Engineer: Which two sequences are we working from?

Analyst: The target is 4-hydroxyphenylacetate 3-monooxygenase from Actinomycetes, possibly a single domain of it.
Target: MSTTATRLRLSTADGAEVEVAPTHLVVAGYTGRDQEAVRHHIDELAAIGVPEPETIPAFYPLDVDRLTTGDEVEVGGSATSGEVEPVLIRANGTYYLTVGSDHTDREMETVGIQLSKAACPKPIATTVIELGDPPALVDWDAIVVRSWVDDELYQEGTLASMLPITQVLAEWDQIGGTGDVALVLFGGTKPLLDGTFRYGRDWRMQLEVPGHAPIELAYTVSVTTPGRSS
The binder is a nanobody, numbered sequentially along the chain.
Starting binder: QVQLAETGGGLVQPGGARTLSCAASESLGFFLLLGWYRQAPGKPRELVAEITKDGQTRYGDSLKGRFTISRDNAANTVNLQMNNLAPEDTALYYCNAKRLVSDDLVEYWGQGTQVTVSS

Backbone model:
Amino acid sequence: MSTTATRLRLSTADGAEVEVAPTHLVVAGYTGRDQEAVRHHIDELAAIGVPEPETIPAFYPLDVDRLTTGDEVEVGGSATSGEVEPVLIRANGTYYLTVGSDHTDREMETVGIQLSKAACPKPIATTVIELGDPPALVDWDAIVVRSWVDDELYQEGTLASMLPITQVLAEWDQIGGTGDVALVLFGGTKPLLDGTFRYGRDWRMQLEVPGHAPIELAYTVSVTTPGRSS
Amino acid sequence: QVQLAETGGGLVQPGGARTLSCAASESLGFFLLLGWYRQAPGKPRELVAEITKDGQTRYGDSLKGRFTISRDNAANTVNLQMNNLAPEDTALYYCNAKRLVSDDLVEYWGQGTQVTVSS
Repeated sequence: MSTTATRLRLSTADGAEVEVAPTHLVVAGYTGRDQEAVRHHIDELAAIGVPEPETIPAFYPLDVDRLTTGDEVEVGGSATSGEVEPVLIRANGTYYLTVGSDHTDREMETVGIQLSKAACPKPIATTVIELGDPPALVDWDAIVVRSWVDDELYQEGTLASMLPITQVLAEWDQIGGTGDVALVLFGGTKPLLDGTFRYGRDWRMQLEVPGHAPIELAYTVSVTTPGRSS
Repeated sequence: QVQLAETGGGLVQPGGARTLSCAASESLGFFLLLGWYRQAPGKPRELVAEITKDGQTRYGDSLKGRFTISRDNAANTVNLQMNNLAPEDTALYYCNAKRLVSDDLVEYWGQGTQVTVSS
């Protein structure tokens, strides 16, 4: 199988520009900090018929062409929604932190999680914080993530309840065997404030590290009609 | 968001029957588990019946045979047929739906409908 690299132009907060060419895209799930509570939760879901993931955290490798830095996300259905996530980029001998959206087709999710995540592009912000190598973990527990759909607050919370994304990456490297490949990792999301998906058009995501300007991502959703280019 | 609306409550004579209906604002196909619960004054809320996405049912103690849960995908409702009602069945009956939202099982509750069996 041929692998297509996706070229991304990124900017650090001080204005330096970098180009990265990731070949791997991985979305993580079940990344709650209290992993014993996560395992208990998975057992409860299994009792009502939800299959257990192969690993905890769960990992969903996607085609890297699902990444986008554009401001439009084309989808095939009306029941799609975003999820704000911290994003770690490994490339060029260093690591970068930014924000992304795990935009997902919720109708296809009733068929399969891997398929549902593959159905939608994964937008990321182009503003990044360079962490170095080894990555210098910023004050993770104090990082705040937010999302809005159609200008209404949808998610808000600190990453204190989530595994540090460098730990999530370490788990993936152990299981996936990808080593030093250029990779983009989505580190999981916070619960929805209302506990209900919203299928809106205008999405904003924010990741705020203390001492840094907030990293922002905005995109619109458009539904692709068969036989048309948009 | 998800809204559940119960109908069919009211006053029933002992030995009588009643069908409760719960209309959901989203397709029933999005929910892993749909069910009915009840709460009598001063007592904890208890399971009456639940039905899985693939049609498997579970009932509260001593209710199987008298109560039947079903789903009507065309009407987008989950229904509870109650037969041979007794004063002990007097309670506020709630519709419940459970959906996997990302990694979490999220519950949605209706406002409830009162069933009162005369003594």

Engineer: Where does it sit on the target?

Analyst: Mostly through CDR3. Binder L100 and L105 lie against target L45, and L105 also reaches I48. V101 touches target L192 and F197, R99 meets F197 and Y199, and S102 hydrogen-bonds to E83. D103 sits by Y30 and H41, while Y108 bonds to the backbone of G195. From CDR1, F30, L32 and L33 touch E107, T110, V50 and I48. So the site mixes greasy patches with acidic residues. Every verdict on binding here is computed from a modelled interface, and the structures are models too; nothing has been measured.

Engineer: Round one is in CDR3: S102L, a small polar side chain swapped for a larger greasy one. What happens?

Analyst: S102L is predicted to strengthen binding, so it becomes the incumbent. S102 hydrogen-bonded to target E83. L102 gives that up and instead lies against E83, T189, L192 and F197. D103 loses its bond to the Y30 backbone, yet the balance is still positive, probably because leucine buries more greasy surface beside L192 and F197.

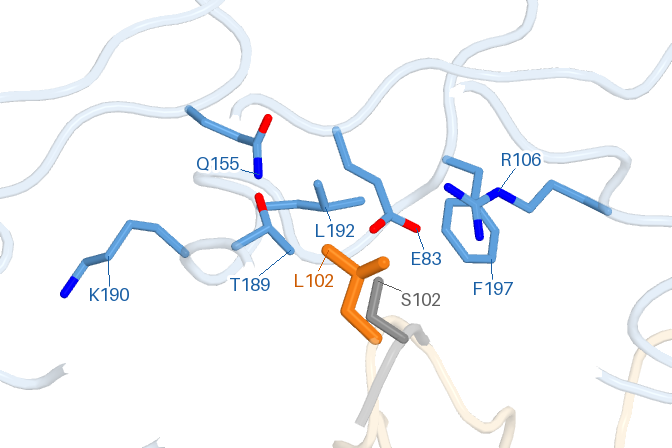
Close-up of S102L, with the old side chain in gray, the new one in orange and target residues including E83, T189, L192 and F197 in blue. The close-ups each come from a single predicted structure, whose polar contacts are dashed; the discussion ignores those that don't recur across predictions.

Engineer: Next, two edits together: E26A in CDR1 and Y108N at the far end of CDR3.

Analyst: The pair is predicted to weaken binding, and the incumbent stays. E26 was only marginally in contact with Y199, and A26 touches nothing steadily. Y108 bonded to the G195 backbone; N108 has no lasting contact, perhaps because it is smaller and falls short. R99 also loses its bond to Y199. The edits came together, so the loss can't be assigned to either.

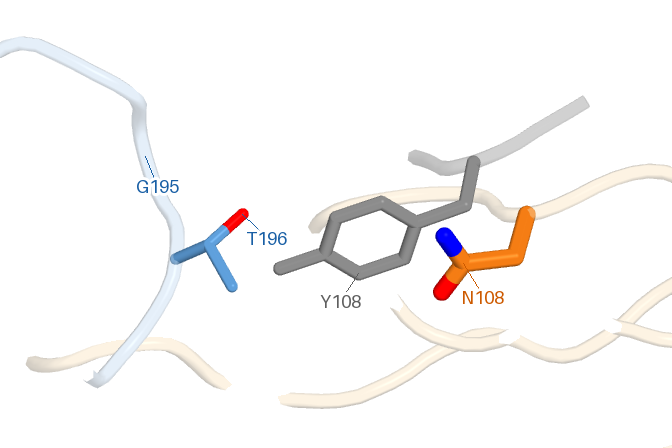
Close-up of Y108N beside target residues G195 and T196.

Engineer: Now L105Q in CDR3, leucine to a similarly sized polar residue.

Analyst: This one is computed to be highly unfavorable, and the incumbent stands. L105 rests against target I48. With Q105 the model no longer settles on a reliable placement, so there are no new contacts to read. A likely reason is that a polar amide is a poor partner for a greasy isoleucine.

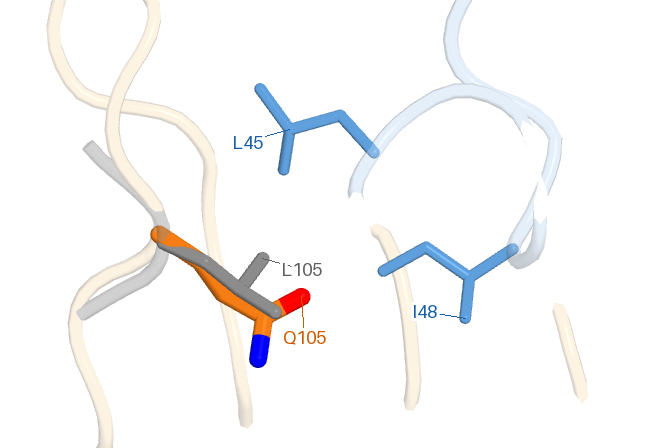
Close-up of L105Q near target L45 and I48, with the variant laid onto the earlier design's pose.

Engineer: D103T, also in CDR3, takes away a negative charge. Does that matter?

Analyst: Hardly: the modelled interaction is about as strong as before, and D103 stays in the incumbent. Either residue lies against target Y30 and bonds to H41 through its own backbone. A backbone bond doesn't depend directly on the side chain, which may be why the swap is tolerated.

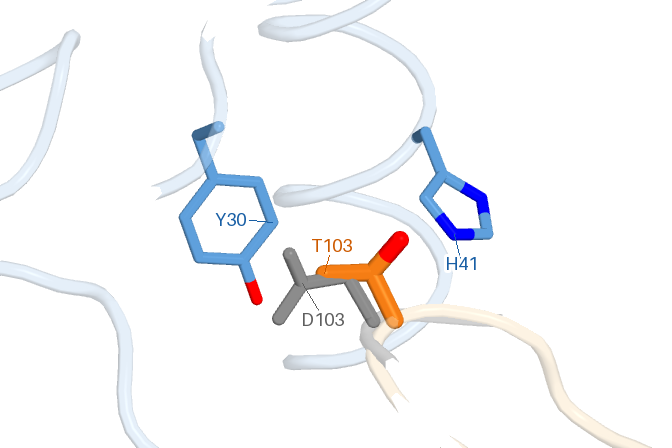
Close-up of D103T beside target Y30 and H41.

Engineer: And R99K, which keeps the positive charge?

Analyst: The modelled interaction gets weaker, so R99 remains. R99 lies against target F197 and hydrogen-bonds to Y199. K99 keeps the F197 contact but loses the bond. Charge alone doesn't seem to be enough here; arginine offers more ways to hydrogen-bond than lysine does.

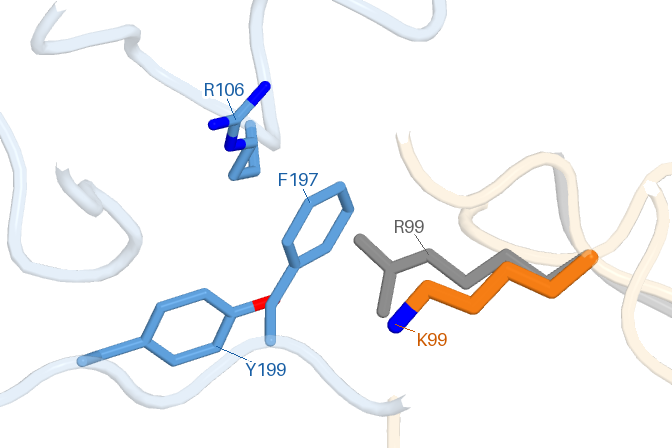
Close-up of R99K beside target R106, F197 and Y199.

Engineer: The next round pairs L32R in CDR1 with L102D in CDR3, so two leucines become charged.

Analyst: Together they are predicted to weaken binding, and neither is kept. R32 still lies against target V50. L102 had touched E83, T189, L192 and F197; D102 forms salt bridges with R106 and K117 but sits close to E83 and E109, which are also negative. That repulsion may offset the new bridges. The pose shifts as well, and Y108 loses its bond to G195, so the two edits can't be separated.

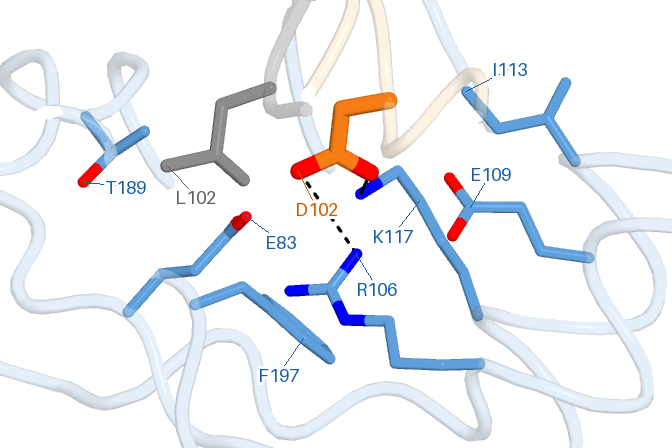
Close-up of L102D among target residues E83, R106, E109 and K117.

Engineer: Two more leucines, then: L32H in CDR1 and L100R in CDR3.

Analyst: This pair is computed to be favorable, and both edits are carried forward. L32 touched only V50, whereas H32 reaches I48, V50 and T110. L100 lay against L45; R100 keeps that contact, adds V50 and I113, bonds to Y30 and forms a salt bridge with E109. Opposite charges meeting at E109 probably help, though the share due to each edit is unknown. G29 and K53 also gain bonds to T110, while R99 loses Y199.

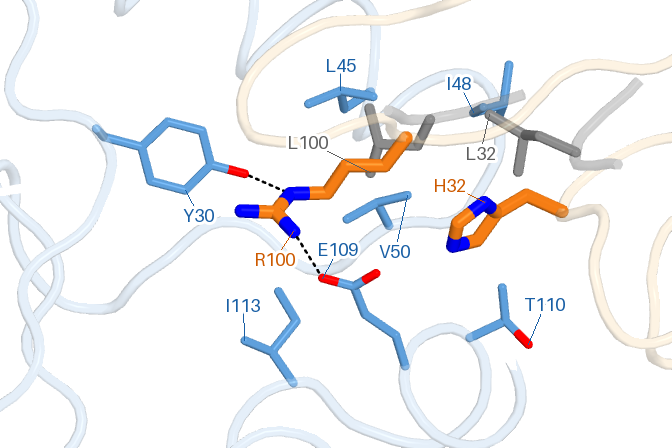
Close-up of L32H and L100R with target residues including Y30, I48, V50, E109 and T110.

Engineer: On that new incumbent, V101T and D103N go into CDR3 together.

Analyst: Binding is predicted to weaken greatly, and the incumbent is unchanged. V101 had contacts with target L192 and F197, and D103 lay on Y30 and bonded to its backbone. The model can't place either replacement reliably. Threonine is more polar than valine and asparagine lacks aspartate's charge, but which of these matters remains open.

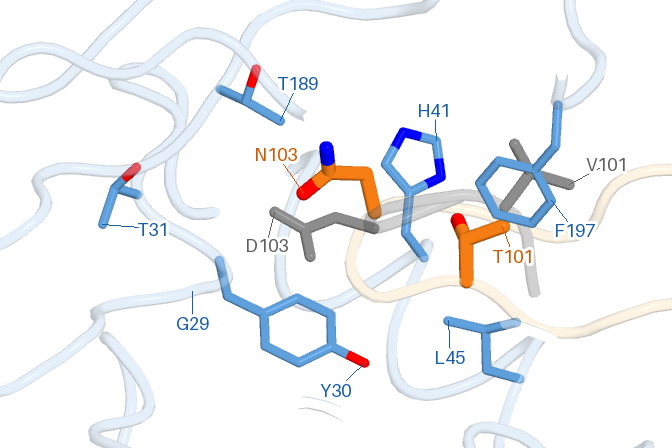
Close-up of V101T and D103N near target Y30, H41 and F197, with the variant laid onto the earlier design's pose.

Engineer: D103N comes back, this time with L102A.

Analyst: Again the modelled interaction gets much weaker, and both edits are dropped. L102 had lain against E83, T189, P191 and L192, and D103 held Y30. Neither new residue has a dependable position. Alanine is too small to cover what leucine covered, which may be part of the loss, but D103N is present too.

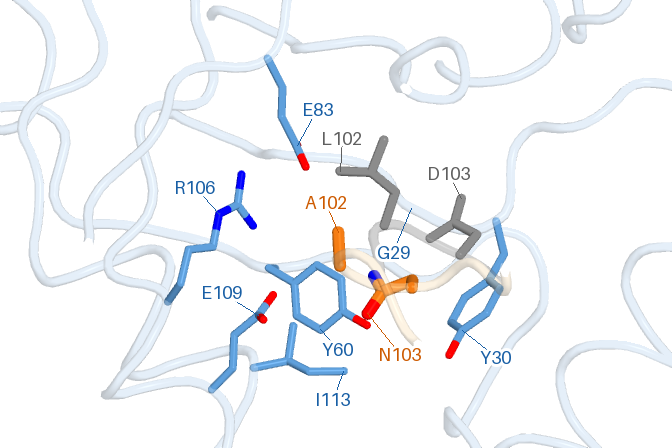
Close-up of L102A and D103N near target Y30, E83, R106 and E109.

Engineer: Over to CDR2, with K53H.

Analyst: There is essentially no change in predicted binding, and K53 stays. K53 both touches and hydrogen-bonds to target T110; H53 keeps the touch and loses the bond. That bond apparently contributes little to the computed result.

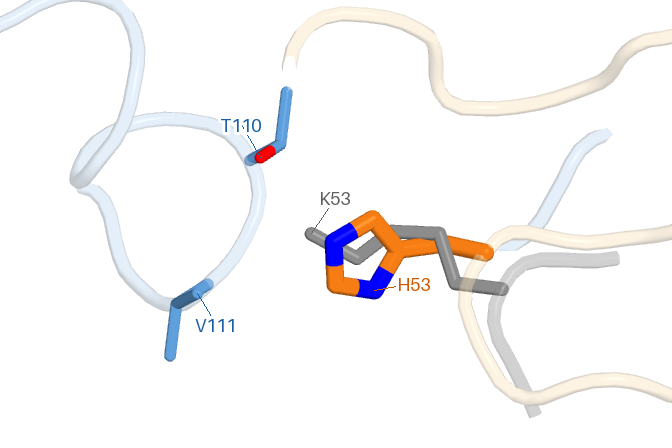
Close-up of K53H beside target T110 and V111.

Engineer: What about D103E, the same charge on a longer side chain?

Analyst: It is computed to be strongly unfavorable, so D103 holds its place. The local contacts look intact: E103, like D103, lies on Y30 and bonds to its backbone. But the pose shifts, and R100 loses its own bond to Y30. The extra length may be what disturbs the fit, although these contacts alone don't account for so large a drop.

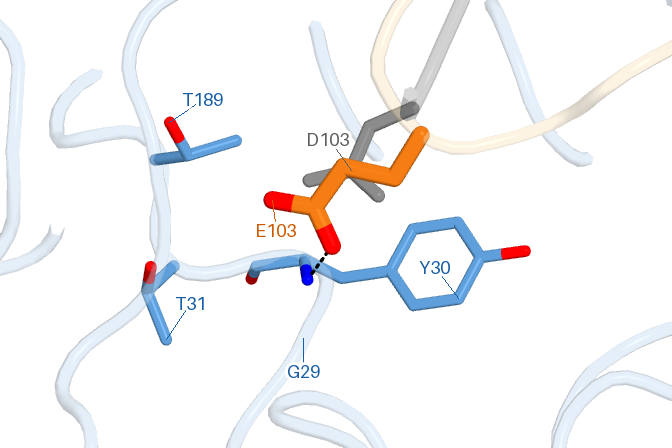
Close-up of D103E near target G29, Y30, T31 and T189.

Engineer: R100M and D104R are next, both in CDR3.

Analyst: The pair is predicted to weaken binding severely, and the incumbent survives. R100 had its salt bridge with E109, its bond to Y30 and contacts with L45, V50 and I113; M100 only grazes F197. D104 hydrogen-bonded to H41, while R104 is just within reach of L45. Uncharged methionine can't form a salt bridge with E109, a plausible part of the loss, but D104R may contribute as well.

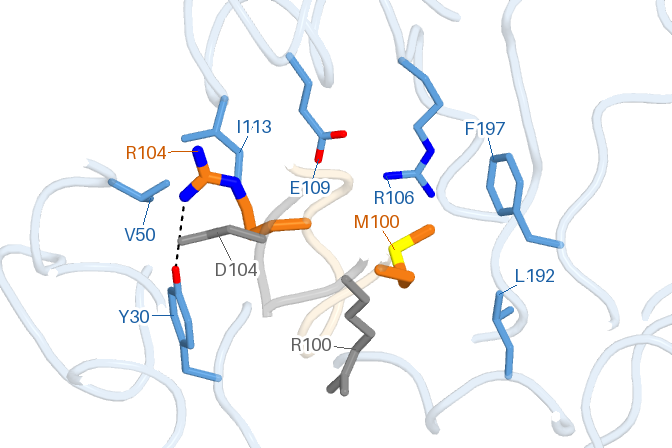
Close-up of R100M and D104R near target Y30, E109, L192 and F197, with the old binder laid onto the new pose.

Engineer: R99 again, now as R99I.

Analyst: The modelled interaction becomes far weaker, and R99 stays. In this incumbent R99 bonds to the R106 backbone, forms a salt bridge with E109 and touches T110. I99 gets no trustworthy placement. Isoleucine has no charge to offer E109, which probably matters.

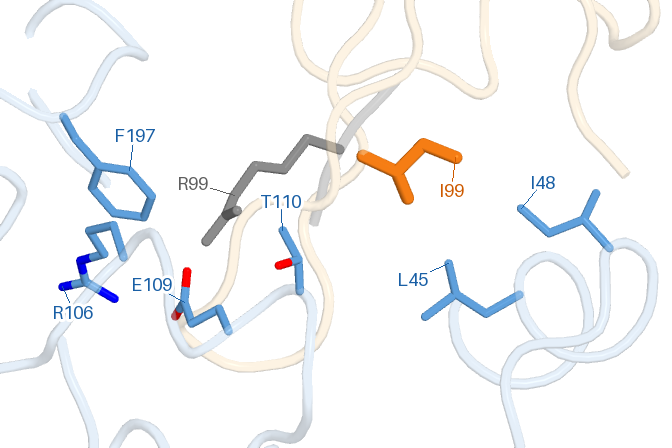
Close-up of R99I near target R106, E109, T110 and F197.

Engineer: D104E, then: one carbon longer, charge unchanged.

Analyst: This edit is predicted to strengthen binding, and E104 joins the incumbent. D104 hydrogen-bonded to target H41; E104 trades that for lying against it. L105 also picks up a contact with E44. The longer side chain may cover H41 better, though the contacts give only a partial explanation.

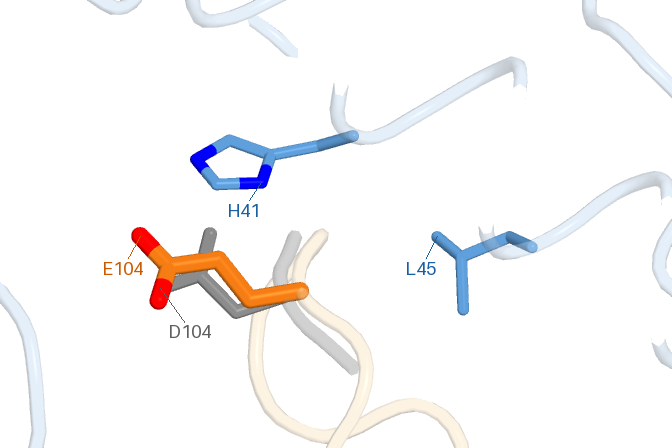
Close-up of D104E beside target H41 and L45.

Engineer: V101I adds a single carbon to a greasy side chain.

Analyst: Even so, it is computed to be very unfavorable, and V101 is retained. V101 touches F197, whereas I101 ends up against H41, E44 and L45 in a different pose altogether. The added bulk may not fit where valine sat.

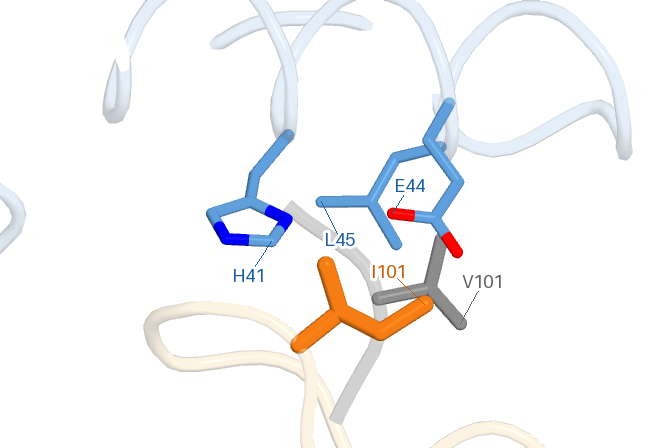
Close-up of V101I near target H41, E44 and L45, with the old binder laid onto the new pose.

Engineer: And G29R in CDR1?

Analyst: Predicted binding falls sharply, so G29 is kept. G29 bonds to target T110 through its backbone, and with R29 the model finds no dependable arrangement. A large, charged side chain in place of none probably crowds this spot.

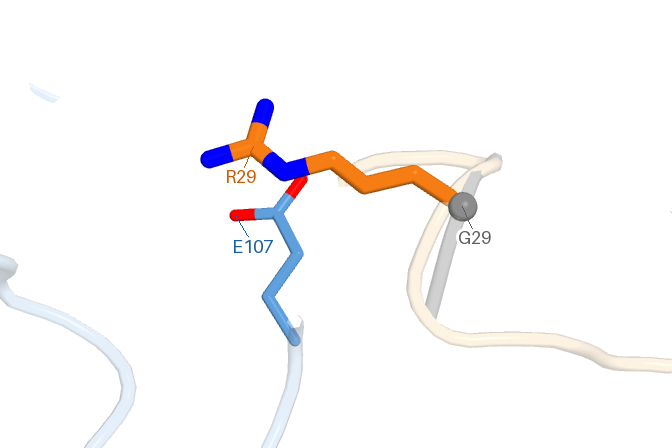
Close-up of G29R near target E107, with the variant laid onto the earlier design's pose.

Engineer: That was the last round. Where does the design end up?

Analyst: The incumbent after D104E is the overall best. It carries S102L, L32H, L100R and D104E, and is predicted to bind far better than the start, with moderate confidence in the modelled interface.
Final binder: QVQLAETGGGLVQPGGARTLSCAASESLGFFHLLGWYRQAPGKPRELVAEITKDGQTRYGDSLKGRFTISRDNAANTVNLQMNNLAPEDTALYYCNAKRRVLDELVEYWGQGTQVTVSS

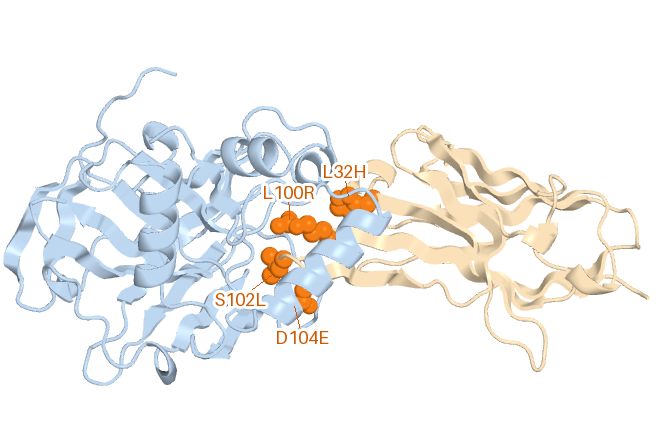
The whole final complex, with the target in pale blue, the binder in pale orange and the side chains that differ from the start as orange spheres.

Engineer: So what does this target want from a binder?

Analyst: The predictions favor a CDR3 that combines greasy contacts with well-placed charge. Position 105 wants a greasy side chain against L45 and I48; glutamine fails there. Position 102 favors leucine along T189, P191, L192 and F197. Serine is weaker, and aspartate and alanine did poorly, though only alongside other edits.

Position 99 wants arginine for E109 and the R106 backbone: lysine is weaker, isoleucine much weaker. Arginine at 100 also suits E109 and Y30, but it arrived with L32H and was removed with D104R, so its own share is unproven. Histidine at 32 carries the same doubt. At 104, glutamate beats aspartate near H41.

Some positions are about fit. Valine at 101 is best left alone, since isoleucine alone is costly, as is threonine alongside D103N. Glycine at 29 should stay small. Position 103 depends on context: threonine was neutral early on, but glutamate was costly later, so aspartate is the safer choice. Position 53 looks tolerant, with lysine and histidine nearly equal.

What to avoid, then, is polarity against I48, extra bulk at 29 or 101, and loss of the positive charge that faces E109.